# Editing a minibinder against a DUF669 domain-containing protein

The target is a DUF669 domain-containing protein from Eggerthellaceae, and the starting design is a 64-residue minibinder with four helices.

Target sequence: MKPINWTEVQESTGSTILEPGAYVCRITDVHDVPGKEYLWVVFDVIEGPNAGIYAKMGPDDEWKHRFAQSYKDTAKGMFKAFYTRIQESNPGFVWNGTDERQFIGKEIGLLFRKEYYTGNDGADKERTVVDYAICSQDVRSGNFKVREPNDRRDDKSVPFGEARPYVAPAPMTGAYSPNGQTMDYSDVPFM

Starting design: RSFLRMFAGLSEAKKQEVFAAVREEHREEGVPADVSDDAAYQMMLQYILQDEENKQKFEAIMNQ

Predicted starting complex, target first:
Amino acid sequence: MKPINWTEVQESTGSTILEPGAYVCRITDVHDVPGKEYLWVVFDVIEGPNAGIYAKMGPDDEWKHRFAQSYKDTAKGMFKAFYTRIQESNPGFVWNGTDERQFIGKEIGLLFRKEYYTGNDGADKERTVVDYAICSQDVRSGNFKVREPNDRRDDKSVPFGEARPYVAPAPMTGAYSPNGQTMDYSDVPFM
Amino acid sequence: RSFLRMFAGLSEAKKQEVFAAVREEHREEGVPADVSDDAAYQMMLQYILQDEENKQKFEAIMNQ
């Protein structure tokens, strides 16, 4: 074993990487990026052993607990799935269709997926990323499936814009169409 | 060739030019940030997945 100066090695404690799975979260902030027609949705976990995992993070760590939600014309179906999951997760909430700041403070279920990627130096790396939103009650009841890891290490010719990870699941009360039967648009990943 | 493999093959100076553009993009979103290079790389991954225009912006720097 090559000699290593362990006193210079920082213990890896600040990444706070969630394992693949589903988590009951709260939206803590929303940033509109109007020139590019997407939102940054900032969140924290609010239930289970990971509750509050991001609560002490400052602005420099926002990237660790946010995901993008596009509202481009081509993404409006996915955006509708997103706010529909928020309405389902927060009884009595009906989004007004225009003010994204209304999502702040709302509960949501988030499904996380493992991703393999190429690091800065070309090394093989892995991370856990938000896959899609689900009704928070489906997290509590175990009504979800974690997708297989997404391998992005060797995307020789794949445009990143075509690989959309967000797929609204079938009705949350059962993942009722697991086999991709004739479903409404929300069950088809690439339409 | 894939974006990430091209990035990995860049000189350190060129990587730093891309990271400067990533930091500028983040600042233009109204979030002040003094981020590490590792954080800048992770944010670049987020940006290129979200918008082809972001990807093209960073590719242009890589090819200068």

All structures and outcomes here are computed, not measured, and real binding may differ.

The binder sits with helix 3 against the target. There, Y41, Q42 and L45 meet the target strand bearing Y117, while Q46, Y47 and Q50 lie over a patch that includes target Y38, W40 and A68. Helix 2 reaches target N120 at one end and target K36 at the other, and the following loop passes target D60. Edits always name binder residues, and each design is compared with its parent, the best design so far.

## Design 1: F19W/D34E

F19 in helix 2 only grazes target N120, and the backbone of loop residue D34 hydrogen-bonds to target D60. The design ranks far worse, and the model finds no reliable placement for it. The larger indole may disturb the binder's own packing, or the longer acid may be repelled by target D60, but the two effects cannot be separated.

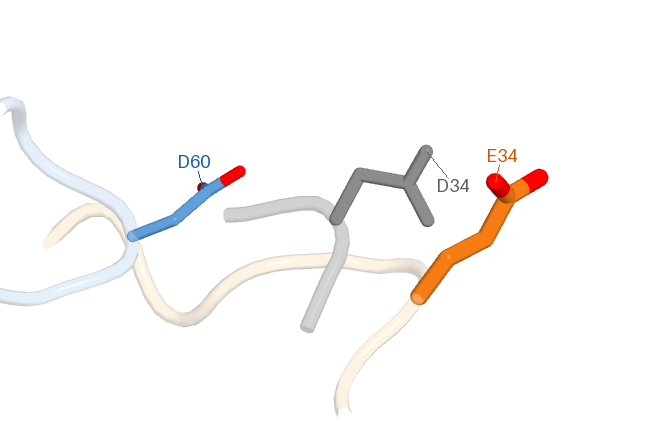
D34E near target D60, overlaid on the parent's pose, with the old side chain gray, the new one orange and target residues blue. Only one of the repeated predictions is pictured each time, with dashes for its possible hydrogen bonds; only those that persist from model to model count as bonds in the text.

## Design 2: R1E/E52F

The N-terminal R1 brushes target K156, while E52 in helix 4 has no persistent partner. Predicted affinity is lower. Neither new side chain holds a target contact, and the binder shifts, gaining a hydrogen bond from K15 to target N120 but separating V35 from target D60. The contacts offer no clear explanation.

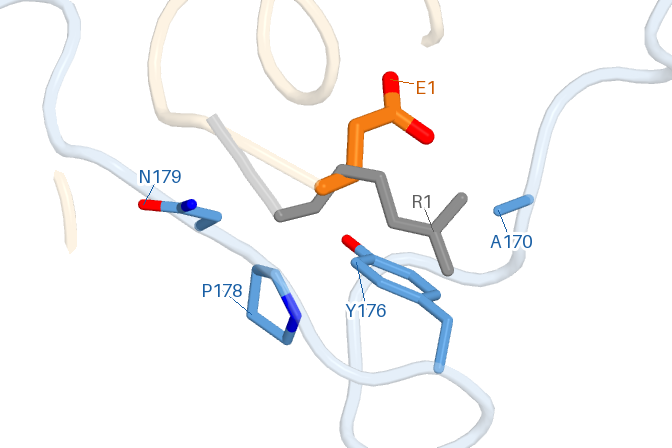
R1E with target A170, Y176, P178 and N179, the parent overlaid on the new pose.

## Design 3: F19M/E29K

Both edits fall in helix 2. F19 is marginal to the interface, whereas E29 rests against target V33 and hydrogen-bonds to target Y38 and W40. This pair ranks worse. M19 makes no steady contact, and K29 lies against target W40 without those hydrogen bonds. Lysine cannot accept a hydrogen bond as glutamate does, a plausible cause, although F19M may contribute.

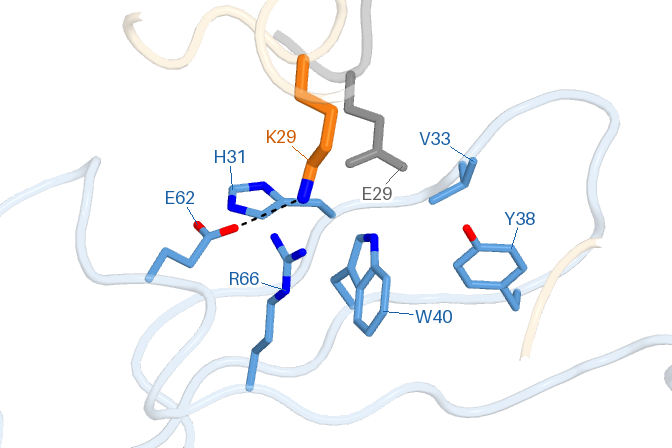
E29K among target H31, V33, Y38, W40, E62 and R66.

## Design 4: S2F/A33F/N54L

S2 touches target D155, loop residue A33 skims target D60, and N54 in helix 4 hydrogen-bonds to target K36. Predicted affinity is much lower, with no dependable pose. Two large hydrophobic rings replace small side chains beside acidic target loops and turns, which may be a poor match, though no single edit can be blamed.

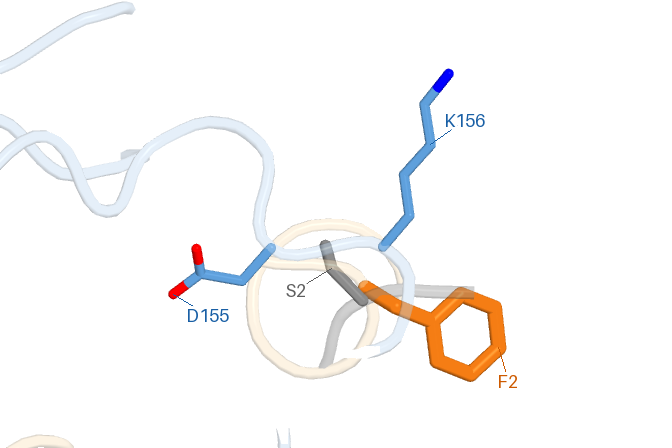
S2F beside target D155 and K156, overlaid on the parent's pose.

## Design 5: Y41H/Q42F

In helix 3, Y41 lies along target Y117, G119 and N120 and hydrogen-bonds to the backbone of target T118 and G119. Its neighbor Q42 touches target W63 and hydrogen-bonds to target Y117 and R127. The result ranks far worse and cannot be placed with confidence. Histidine lacks tyrosine's reach and phenylalanine has no polar side-chain group, so together they probably dismantle this network.

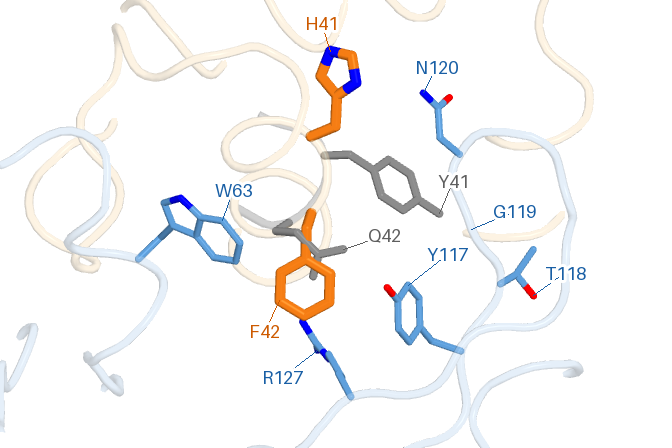
Y41H/Q42F overlaid on the parent's pose, with target W63, Y117, T118, G119, N120 and R127.

## Design 6: K15T

K15 extends from helix 2 to hydrogen-bond with the backbone of target N120. With this edit alone, predicted affinity is far lower and the pose becomes uncertain. Threonine is probably too short to reach that backbone, and its branched side chain is also less suited to a helix.

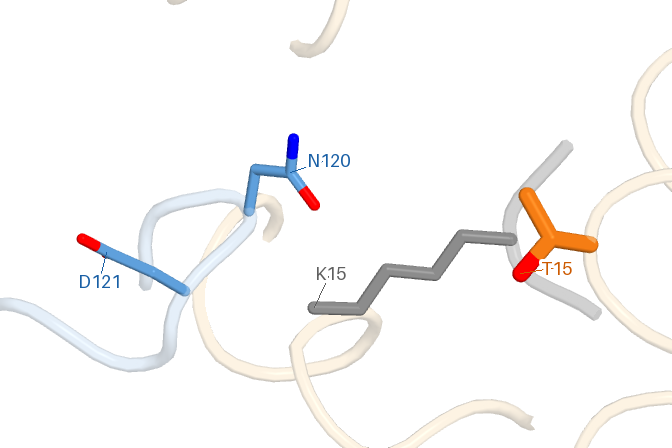
K15T near target N120 and D121, overlaid on the parent's pose.

## Design 7: K15R

The same lysine, with its bond to the target N120 backbone, now becomes arginine. The design ranks worse. R15 hydrogen-bonds to target N120, but the backbone bond is gone, and the shifted binder loses the contacts of L4 with target T118 and V35 with target D60. Length and positive charge seem insufficient: lysine's compact tip may fit this loop better than a broad guanidinium group.

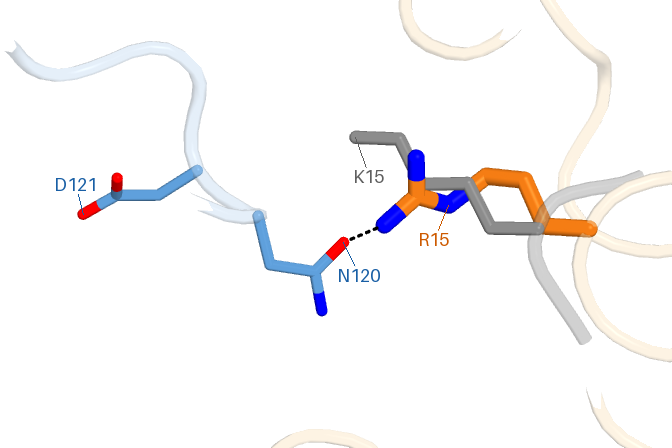
K15R with target N120 and D121.

## Design 8: Q50F

Q50, late in helix 3, rests on target Y38 and A68. Predicted affinity is higher, and this design becomes the parent. F50 keeps both partners and adds target W40, suggesting that an aromatic ring covers this largely hydrophobic strand surface better than an amide does.

The binder also resettles. L4 meets target D154, V35 moves from target D60 to P59, and the backbone of binder S36 bonds to target D60, while A39 and M43 leave target W63.

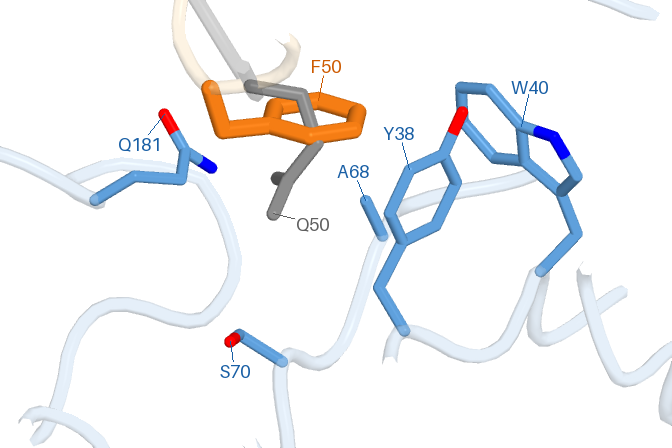
Q50F with target Y38, W40, A68, S70 and Q181.

## Design 9: R1Q/V31L/E52P

In the Q50F parent, R1 lightly touches target D154, loop residue V31 grazes target H31 and E62, and E52 has no steady partner. The combination ranks better, and all three edits are carried forward.

L31 now sits firmly against target H31, while Q1 and P52 only brush target D154 and K72, respectively. As the pose adjusts, H26 bonds to target R66 and M43 returns to target W63. E29 gains packing with target V33 but loses packing with target W40 and a salt bridge to target R66. Leucine's extra reach may help, as may proline at the start of helix 4, but neither is tested alone.

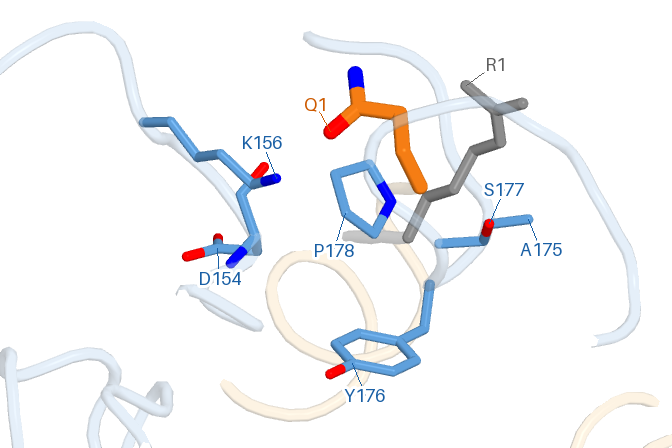
R1Q with target D154, K156, A175, Y176, S177 and P178.

## Design 10: L49E/N54Q

L49 in helix 3 leans on target R152, and N54 now makes only slight contact with target K36. Predicted affinity is higher, so this pair joins the parent. In a shifted pose, E49 keeps the packing and adds a salt bridge to target R152, despite the like charge of target E115 nearby. Q54 hydrogen-bonds to target K36. Either polar contact could help, as could the shift itself.

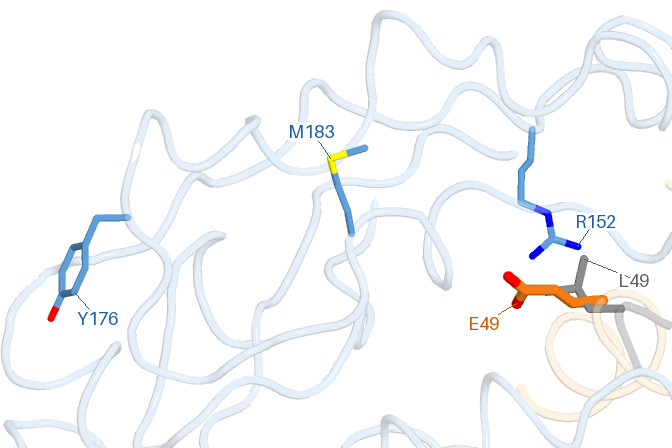
L49E with target R152, Y176 and M183.

## Design 11: E29Q

E29 contacts target V33 and hydrogen-bonds to target Y38 and W40. Its amide counterpart ranks about the same, and the parent stays. Q29 preserves all of these interactions, suggesting that shape and hydrogen bonding matter more here than charge. Elsewhere, S2 and R5 gain bonds to target D154, while F50 loses contact with target W40.

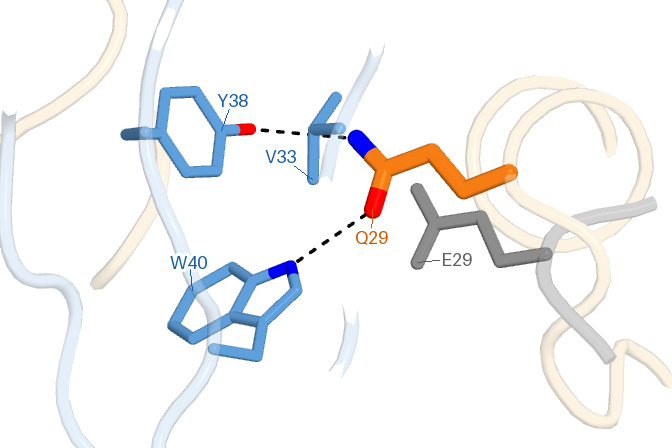
E29Q with target V33, Y38 and W40.

## Design 12: F7Y/L31D

F7 in helix 1 just reaches target N120, and L31 rests against target H31. The design ranks far worse. Y7 gains a hydrogen bond to target N120, but K15 loses its bond to that residue's backbone, and S2 and L4 lose their contacts. D31 leaves target H31 and bonds through its backbone to target D60, and the shift brings binder D34 near that same acid. Charge repulsion and displacement of K15 are both plausible costs.

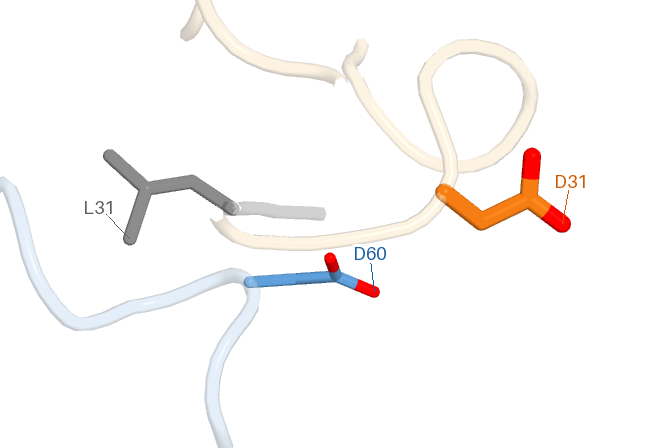
L31D and target D60, the parent overlaid on the new pose.

## Design 13: E29V/A39Y

E29 bonds to target Y38 and W40, while the small A39 in helix 3 sits against target D60. Predicted affinity is lower. V29 keeps only the contact with target V33. Y39 spreads over target D60, E62 and W63 and hydrogen-bonds to target E62 and R66, but H26 loses target R66, and P32 and V35 leave target P59. The tyrosine's gains apparently fail to offset the lost interactions.

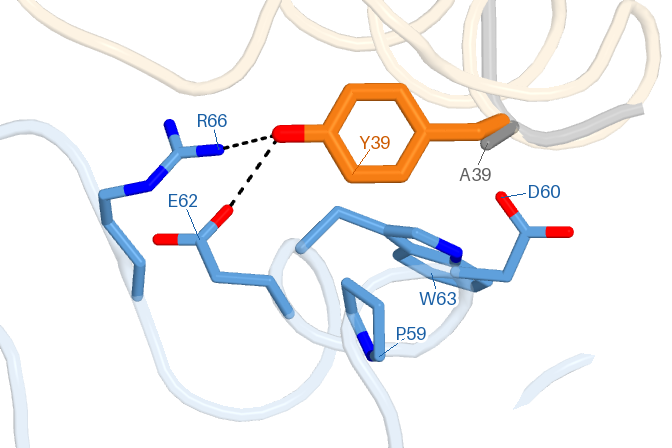
A39Y with target P59, D60, E62, W63 and R66, the parent overlaid on the new pose.

## Design 14: F7I/V35S

F7 lies at the fringe of target N120, and loop residue V35 contacts target P59. These edits rank far worse. I7 remains marginal, S35 has no lasting partner, and binder S36 and A39 both lose target D60. New contacts, including a salt bridge from E29 to target K36, do not compensate. Serine may release the loop from the hydrophobic proline ring, while isoleucine could alter the binder's internal packing.

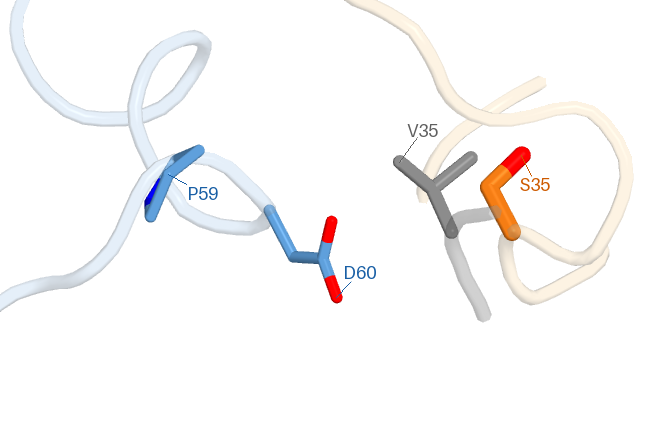
V35S with target P59 and D60.

## Design 15: E29M/A39L/F50L

In the parent, E29 bonds to target Y38 and W40, A39 touches target D60, and F50 covers target Y38, W40 and A68. Predicted affinity is much lower. M29 retains only target V33, L39 moves to target W63, and L50 no longer reaches target W40, although M43 now does. The contacts of S2, H26 and L31 also weaken or disappear. Losing both hydrogen bonds and aromatic coverage on one patch probably matters, but the individual costs are unknown.

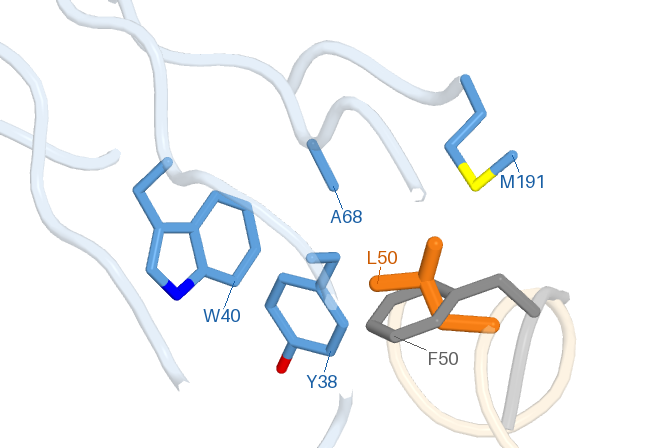
F50L with target Y38, W40, A68 and M191, the parent overlaid on the new pose.

## Design 16: E49A/Q54L

E49 forms a salt bridge with target R152 while lying near target E115, and Q54 hydrogen-bonds to target K36. Predicted affinity is essentially unchanged, and the parent is kept. A49 and L54 only graze their former partners, while Q1, K55 and E59 gain contacts around target K156 and S157. These gains, or relief from the like charge of target E115, may balance the losses. The polar contacts introduced in design 10 thus appear replaceable.

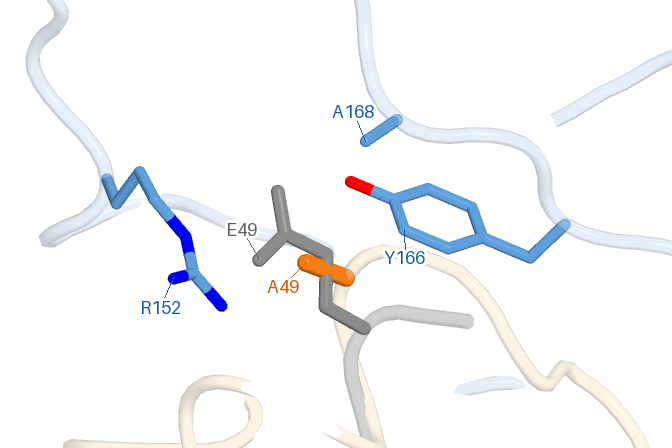
E49A with target R152, Y166 and A168.

## What this target wants from a binder

The best overall is design 10, which carries R1Q/V31L/L49E/Q50F/E52P/N54Q. It ranks far better than the start, and its interface is predicted with confidence.

Final design: QSFLRMFAGLSEAKKQEVFAAVREEHREEGLPADVSDDAAYQMMLQYIEFDPEQKQKFEAIMNQ

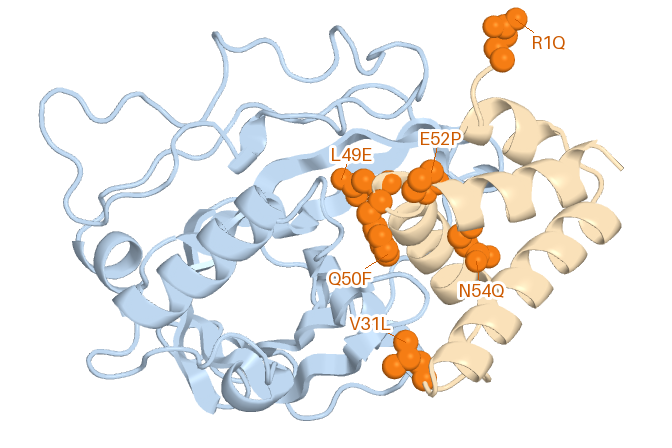
The whole final complex, with the target pale blue, the binder pale orange and side chains that differ from the start as orange spheres.

The predictions favor an interface built on helix 3. An aromatic ring at binder position 50, over target Y38, W40 and A68, is the only improvement traced to a single edit. Y41 and Q42, tested only together, supply packing and hydrogen bonds around target Y117 and R127. M43, L45, Q46 and Y47 complete this face, though they are never varied.

In helix 2, the predictions favor lysine at position 15, reaching the backbone of target N120, and glutamate or glutamine at 29, bonding to target Y38 and W40. In the following loop, they lean toward hydrophobic side chains at 31 and 35, against target H31 and P59, and toward a small residue at nearby position 39, although this evidence comes from combined edits. Positions 49 and 54 appear more permissive.

The predictions argue against replacing K15, removing the hydrogen-bond acceptor at position 29, or adding acid or bulk near target D60. A new contact is of doubtful value when the binder must give up these anchors to make it.